# Changing a nanobody against a Eubacteriales metallopeptidase family protein

The target was a metallopeptidase family protein from Eubacteriales.

Target sequence: MVDFDQFCQIAEEINAELPASFFKELNGGVQADPNRKVHPKSVGDELVIMGEYHRDYYFGRYIVLYYGSFLQVYGNAPEEVWRRQLDHTIRHEFRHHLESLAGERDLEIEDAVRLAQYQDRYRGEF

Starting nanobody, numbered sequentially along the chain: QVQLVESGGGLVQAGGSLRLSCAASGFTFSDSTSYWYRQAPGKEREWVAAIIGGDGIMRYADSVKGRFTISRDNAKNTVYLQMNSLKPEDTAVYYCNVKYRGSAGLIRNYWGQGTQVTVSA

Folding the sequences together gives this model.
Amino acid sequence: MVDFDQFCQIAEEINAELPASFFKELNGGVQADPNRKVHPKSVGDELVIMGEYHRDYYFGRYIVLYYGSFLQVYGNAPEEVWRRQLDHTIRHEFRHHLESLAGERDLEIEDAVRLAQYQDRYRGEF
Amino acid sequence: QVQLVESGGGLVQAGGSLRLSCAASGFTFSDSTSYWYRQAPGKEREWVAAIIGGDGIMRYADSVKGRFTISRDNAKNTVYLQMNSLKPEDTAVYYCNVKYRGSAGLIRNYWGQGTQVTVSA
């Protein structure tokens, strides 16, 4: 089982492989949070947020990775699975960052499509 | 293992004062950045105050400037929030948060369990 310290170490290893330019203007860094974050539109606690990109008046631009969400979804999966999914999440949030710097909105549209697909799956159960 | 424990919350009349404490174990505050956040029912968690790095530079949200003071006692490994001139709108659960800088641009968040502050009219 991947604990929070291992989660952070894996995230550090992934970050070290990214181009330094990805971190431009990311003054709040990539933050690992031990908590889970349930999506506001979740049915019960089923849908969780794995990572977020933020732009905040006080703290600037930063990414948050939610260890508790990974634990809920992946549980006792092998470390290899955690690493692959964490890599995907980190790169997804960096794409938000890069698009925000360039003024692009493509990933916001993609996230909206994913939410609509979730709602269709639970059609009528909301 | 890092643990943060808040204390000092309670019920107080408007205009009153409270001092919150955040004691750490498994971690040393002296070179880290420490934060107080608060969350009122039905609202998102909001930042209140920060004491930044070893220099101890202090920052406050506009809503609490002049009323709240963050401080740090490195000998006791404790961060404080002195809250004066309390208002009913300060009612919330108050959370201690530490952002510990790792390597490769990673920052580790640690949170306490929170302490309730209730300000009656």
């Amino acid at each position: 089982m991947v604990d929070f310290d291992q989660f952070c170490q894996i995230a550090e290893e992934i970050n070290a492989e990214l181009p330094a330019s990805f971190f431009k203007e990311l003054n709040g860094g990539v933050q690992a949070d031990p908590n889970r974050k349930v999506h506001p539109k979740s049915v019960g606690d089923e849908l969780v947020i794995m990572g977020e990109y933020h732009r905040d008046y006080y703290f600037g631009r930063y990414i948050v990775l939610y260890y508790g969400s990974f634990l809920q979804v992946y549980g006792n999966a092998p470390e290899e699975v955690w690493r692959r999914q964490l890599d995907h999440t980190i790169r997804h949030e960096f794409r938000h960052h890069l698009e925000s710097l360039a003024g692009e909105r493509d990933l916001e549209i993609e996230d909206a499509v994913r939410l609509a697909q979730y709602q269709d799956r639970y059609r009528g159960e909301f | 293992q890092v643990q943060l424990v808040e204390s000092g919350g309670g019920l107080v009349q408007a205009g009153g004062s409270l001092r919150l404490s955040c004691a750490a174990s498994g971690f040393t505050f002296s070179d880290s950045t420490s934060y107080w956040y608060r969350q009122a029912p039905g609202k998102e968690r909001e930042w209140v105050a920060a004491i930044i790095g070893g220099d101890g530079i202090m920052r406050y949200a506009d809503s609490v400037k002049g009323r709240f003071t963050i401080s740090r006692d490195n000998a006791k490994n404790t961060v404080y929030l002195q809250m004066n001139s309390l208002k009913p709108e300060d009612t919330a659960v108050y959370y201690c948060n530490v952002k510990y800088r790792g390597s490769a641009g990673l920052i580790r968040n640690y949170w306490g369990q929170g302490t309730q502050v209730t300000v009656s009219a």

All structures and binding effects described here, however plausible, were computed rather than measured.

## Y35R + K99Y + A104P

The starting nanobody served as the first template. Its Tyr35, in CDR1, rested against target Phe59. In CDR3, Lys99 touched target Gln31, while Ala104 lay against target Glu12, Asn15 and Ala16, its backbone hydrogen-bonded to Asn15.

The variant ranked far lower. Arg35 still reached Phe59, but neither Tyr99 nor Pro104 kept a lasting contact, and the backbone bond from binder Gly105 to target Val30 disappeared. Proline may have distorted the loop, though the other changes could share the blame.

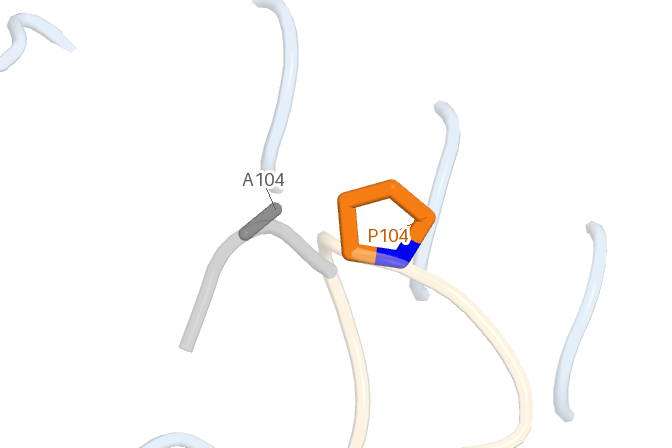
A104P, with the old binder overlaid on the new pose, the old side chain gray and the new one orange; target residues, blue in close-ups, are too distant to appear here. These views use one predicted model apiece and draw its polar contacts as dashes; the text counts only contacts that most of the models share.

## Y35G + G105M + R108E

Binder Tyr35 touched target Phe59, and Gly105 paired with the backbone of target Val30. Further along CDR3, Arg108 formed salt bridges with target Asp5 and Glu12 and leaned on Cys8.

These changes were predicted to destabilize the complex severely. Met105 settled against target Glu12, Asn15, Ala16 and Phe23, but Gly35 lost Phe59 and Glu108 retained only Cys8. Placing a negative charge beside an acidic patch was a likely cost, although it was not tested alone.

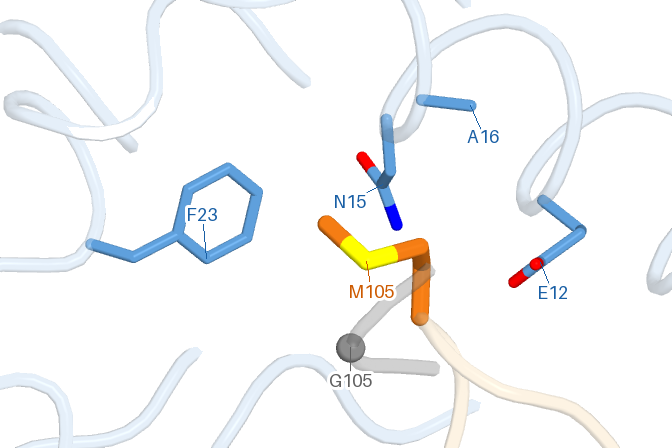
G105M beside target Glu12, Asn15, Ala16 and Phe23.

## L106M

Leu106, in the binder's CDR3, sat between a target helix (Cys8, Ala11, Glu12) and a target strand (Val30).

Methionine was expected to reduce affinity. It picked up target Ala32 but let go of Cys8. Both side chains are hydrophobic, so branched leucine probably fitted this hollow better than a flexible, unbranched chain.

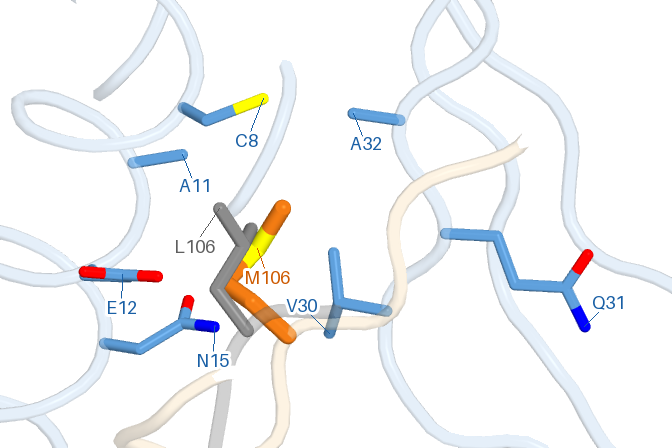
L106M among target Cys8, Ala11, Glu12, Asn15, Val30, Gln31 and Ala32.

## R108S

This change replaced only binder Arg108, the charged partner of target Asp5 and Glu12 and a neighbor of Cys8.

The variant ranked far below the template, and it could not be placed reliably on the target. Short, neutral serine cannot form salt bridges, which suggested that arginine's charge and reach helped anchor the loop.

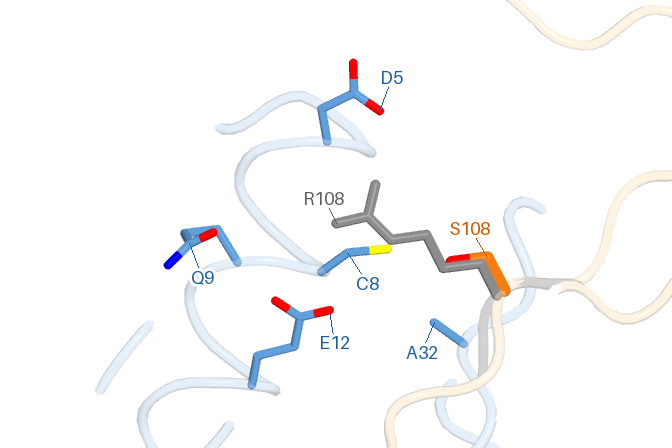
R108S with target Asp5, Cys8, Gln9, Glu12 and Ala32.

## S103V

In CDR3, binder Ser103 hydrogen-bonded to target Glu12 through both its backbone and its hydroxyl.

Predicted affinity was essentially unchanged, and the template stayed as it was. Val103 kept the backbone bond and rested its side chain against Glu12. Either the hydroxyl mattered little or the new packing made up for it.

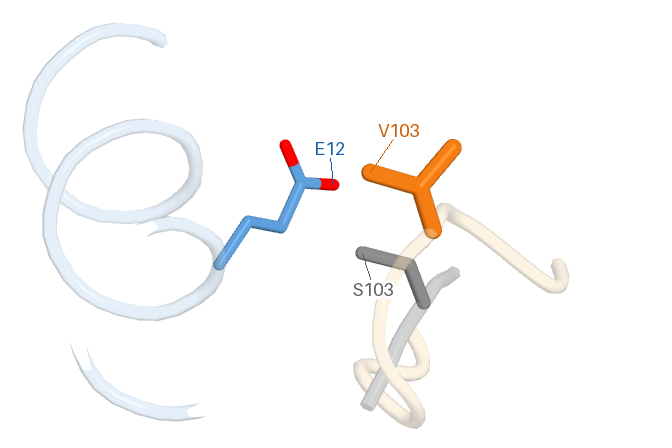
S103V next to target Glu12, with the old binder overlaid on the new pose.

## I107S + Y110N

Binder Ile107 ran alongside the target strand, pairing with the backbone of Val30 and Ala32 while its side chain covered Gln31. Tyr110, at the end of CDR3, touched target Phe4.

Together the changes were expected to reduce affinity sharply, and no dependable binding geometry emerged. Beta-branched residues favor an extended backbone, so serine may have loosened the strand pairing, though its effect could not be separated from that of Asn110.

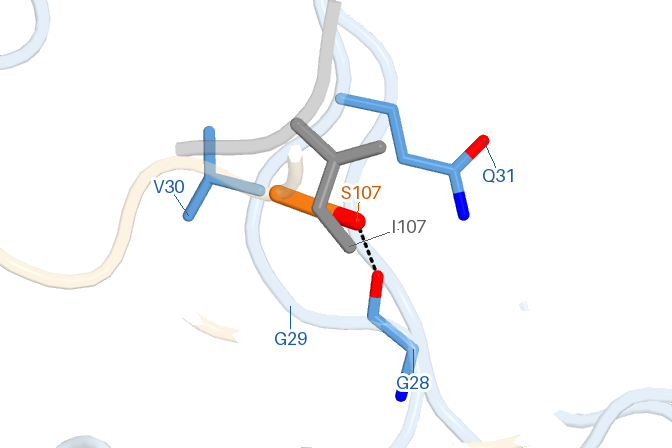
I107S alongside target Gly28, Gly29, Val30 and Gln31.

## Y110P

Here binder Tyr110, which lay against target Phe4, was changed alone.

Proline was predicted to destabilize the complex. It made no persistent target contact, and farther away, binder Tyr35 and Trp47 lost their hold on the target's Tyr58–Phe59 loop. A constrained backbone at the base of CDR3 may have altered how the nanobody's body met the target.

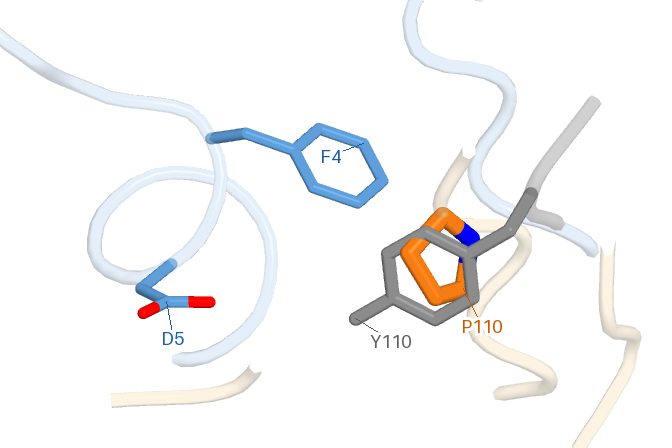
Y110P near target Phe4 and Asp5.

## F29I + G105N + Y110F

Binder Phe29, in CDR1, had no regular contact with the target. Gly105 paired with the backbone of target Val30, and Tyr110 touched target Phe4.

This variant ranked higher and became the template. Asn105 hydrogen-bonded to the backbone of target Glu12 and both packed against and bonded to Asn15, while Ile29 and Phe110 made no lasting contact. Binder Ala50 and Ile52 reached target Phe59, and Lys99 bonded to target Gln31, although some contacts dropped away, including binder Trp47 with target Tyr58.

Asparagine's polar grip on the helix was a plausible contributor, but no change was isolated. The Phe4 contact, at least, appeared dispensable.

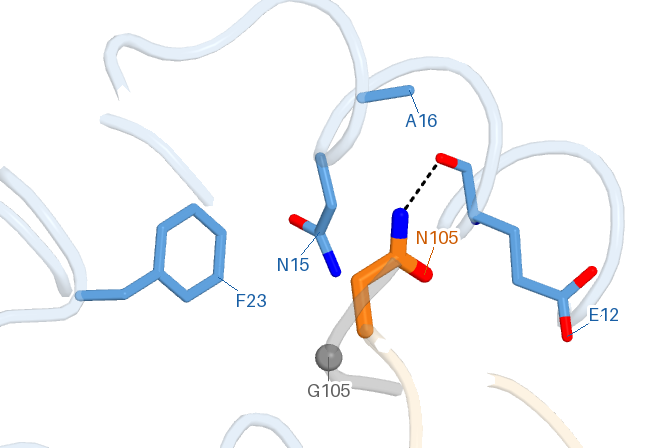
G105N facing target Glu12, Asn15, Ala16 and Phe23.

## L106N + I107L + R108K

In the new template, Leu106 filled the hollow between the target's helix and strand, Ile107 paired with that strand, and Arg108 formed a salt bridge with target Asp5.

A large loss of affinity was expected for this variant, whose position on the target was left uncertain. Burying polar asparagine in a mostly hydrophobic site was probably costly. The milder-looking changes might also have mattered, since leucine lacks beta branching and lysine lacks arginine's broad hydrogen-bonding group.

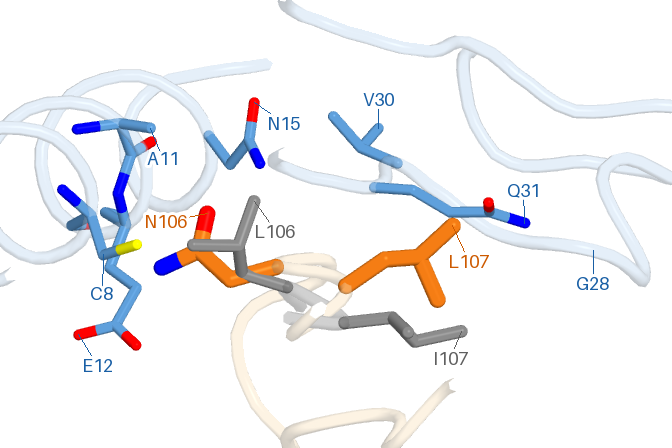
L106N and I107L, overlaid on the template's pose, with target Cys8, Ala11, Glu12, Asn15, Gly28, Val30 and Gln31.

## N105R + R108Y + N109Y

Binder Asn105 engaged target Glu12 and Asn15, and Arg108 held target Asp5. Asn109 paired with the backbone of target Ala32 and hydrogen-bonded to Asp33.

The combination ranked far lower and gave no trustworthy pose from which to read contacts. Losing Arg108 might have been enough, given R108S, but crowding by the new side chains was also possible.

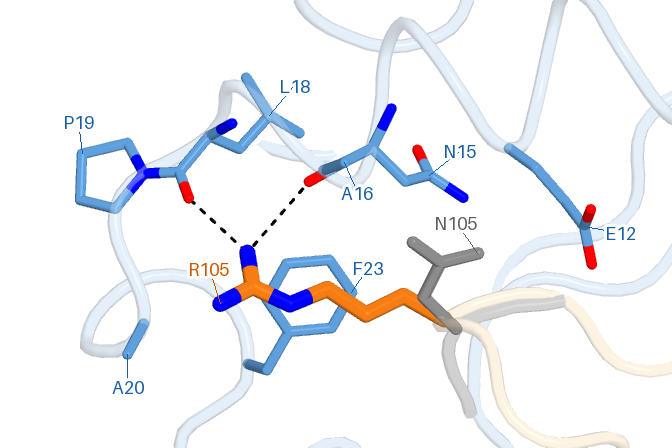
N105R with target Glu12, Asn15, Ala16, Leu18, Pro19, Ala20 and Phe23.

## Y100L

Binder Tyr100 lay early in CDR3 and had no consistent contact with the target.

Leucine was predicted to stabilize the complex, and it was carried into the template. Leu100 stayed off the target too, but contacts along the loop changed. Binder Ala104 gained packing on target Glu12 and a backbone bond to Asn15, while Asn105 traded its bonds to those residues for contact with target Phe23. The benefit was presumably indirect, perhaps through the loop's shape.

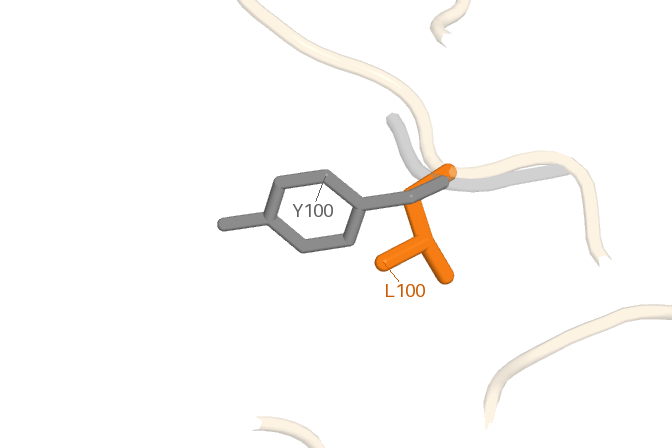
Y100L, with no target residue near enough to be drawn.

## N105P + L106F

Binder Asn105 now touched target Phe23 and paired with the backbone of Val30. Leu106 nestled among target Cys8, Glu12, Val30 and Ala32.

The pair was predicted to destabilize the complex greatly. Phe106 occupied the same hollow and added target Ala11, but the pose shifted. Pro105 kept Phe23 without the Val30 bond, and binder Ala104 lost its contacts with the helix. A rigid proline, an oversized ring or both may have pushed the loop out of place.

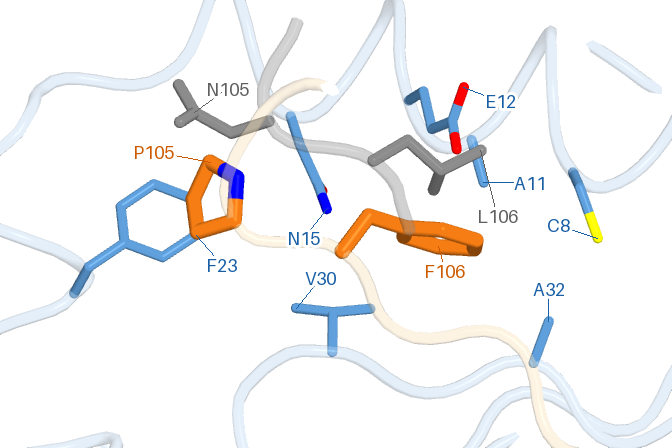
N105P and L106F amid target Cys8, Ala11, Glu12, Asn15, Phe23, Val30 and Ala32.

## N105Y

This variant changed only binder Asn105, with its contacts to target Phe23 and Val30.

It ranked about level with the template, which kept asparagine. Tyr105 preserved both the Phe23 contact and the backbone bond. The position seemed to have room for a large side chain without rewarding the extra bulk.

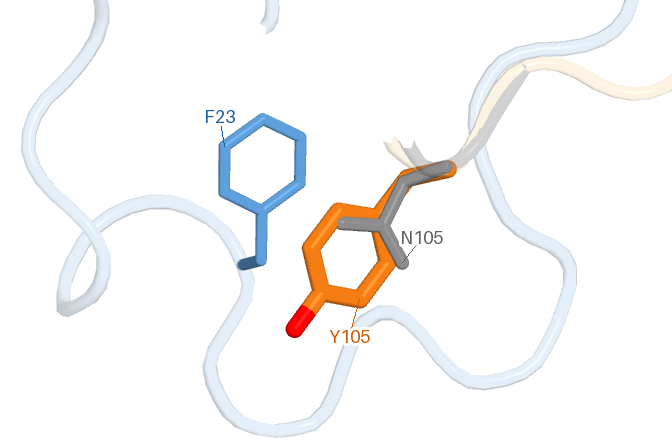
N105Y beside target Phe23.

## A104N + I107V

Binder Ala104 touched target Glu12 and bonded through its backbone to Asn15. Ile107 paired with target Val30 and Ala32 and covered Gln31.

These changes were expected to enhance affinity, and both joined the template. Asn104 kept alanine's contacts, adding a hydrogen bond to the backbone of target Glu12 and packing against Ala16. Val107, still beta-branched, preserved isoleucine's contacts. Elsewhere, binder Arg101 bonded to the backbone of target Asn27, and Ser103 lost its bond to Glu12. The added contacts pointed toward Asn104, though valine could have contributed.

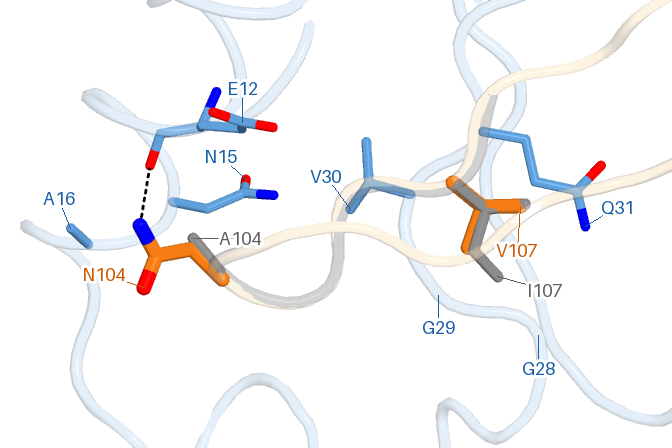
A104N and I107V with target Glu12, Asn15, Ala16, Gly28, Gly29, Val30 and Gln31.

## K99H + N104G + N109L

Binder Lys99 rested on target Gln31, and Asn104 gripped the target helix. Asn109 bonded to target Asp33 and the backbone of Ala32.

The variant ranked lower and was not kept. His99 only grazed Gln31, and Gly104 retained just its backbone bond to target Asn15. Leu109 lay along the strand and kept the backbone pairing but lost the Asp33 bond, while binder Asn105 came unpaired from target Val30. Lost polar contacts and a floppier loop were both plausible causes.

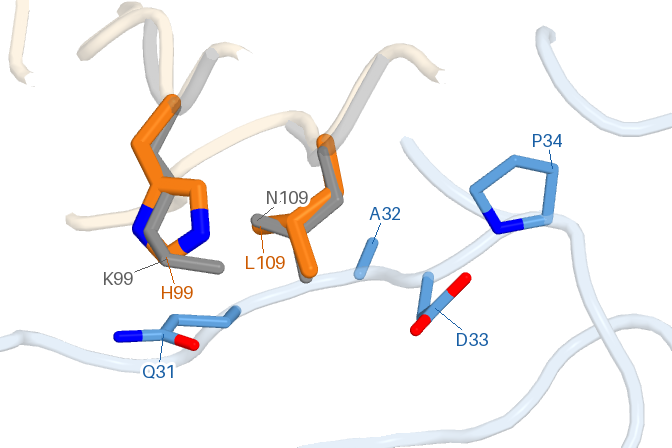
K99H and N109L near target Gln31, Ala32, Asp33 and Pro34.

## F29I + Y100L + A104N + G105N + I107V + Y110F

The best design overall carried these six changes. It ranked far higher than the starting nanobody, and its interface was predicted with confidence.

Final sequence: QVQLVESGGGLVQAGGSLRLSCAASGFTISDSTSYWYRQAPGKEREWVAAIIGGDGIMRYADSVKGRFTISRDNAKNTVYLQMNSLKPEDTAVYYCNVKLRGSNNLVRNFWGQGTQVTVSA

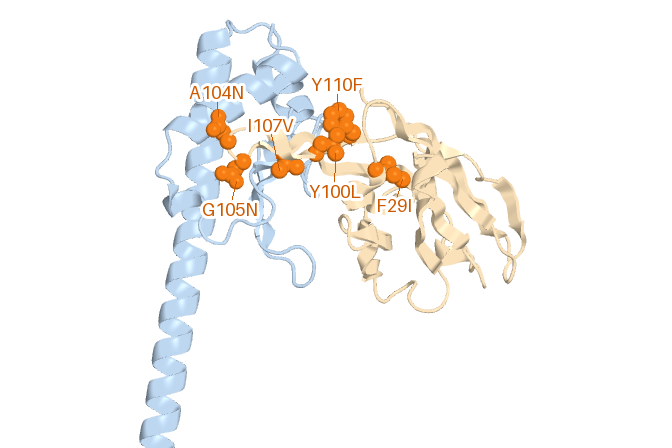
The whole final complex, with the target pale blue, the binder pale orange and the side chains that differ from the start as orange spheres.

## What this target wants from a binder

The predictions favored a CDR3 that paired with target Val30 and Ala32 through the backbone of binder positions 105, 107 and 109. Along this stretch they preferred leucine at 106 for the hollow between helix and strand, a beta-branched hydrophobic residue at 107, and arginine at 108 facing target Asp5.

Polar side chains suited the flanks, with binder Asn104 on the helix and Asn109 and Trp111 bonding to target Asp33, although none was tested alone. A second patch set binder Tyr35, Trp47, Ala50, Ile52 and Arg59 against the aromatic target pair Tyr58 and Phe59. Binder position 103 accepted serine or valine, 105 accepted asparagine or tyrosine, and leucine was preferred over tyrosine at 100 despite making no lasting contact.

The predictions argued against replacing binder Leu106 or Arg108, even with similar residues, and against proline at 104, 105 or 110. Every variant that did so ranked lower, with the cleanest evidence coming from the single changes L106M, R108S and Y110P.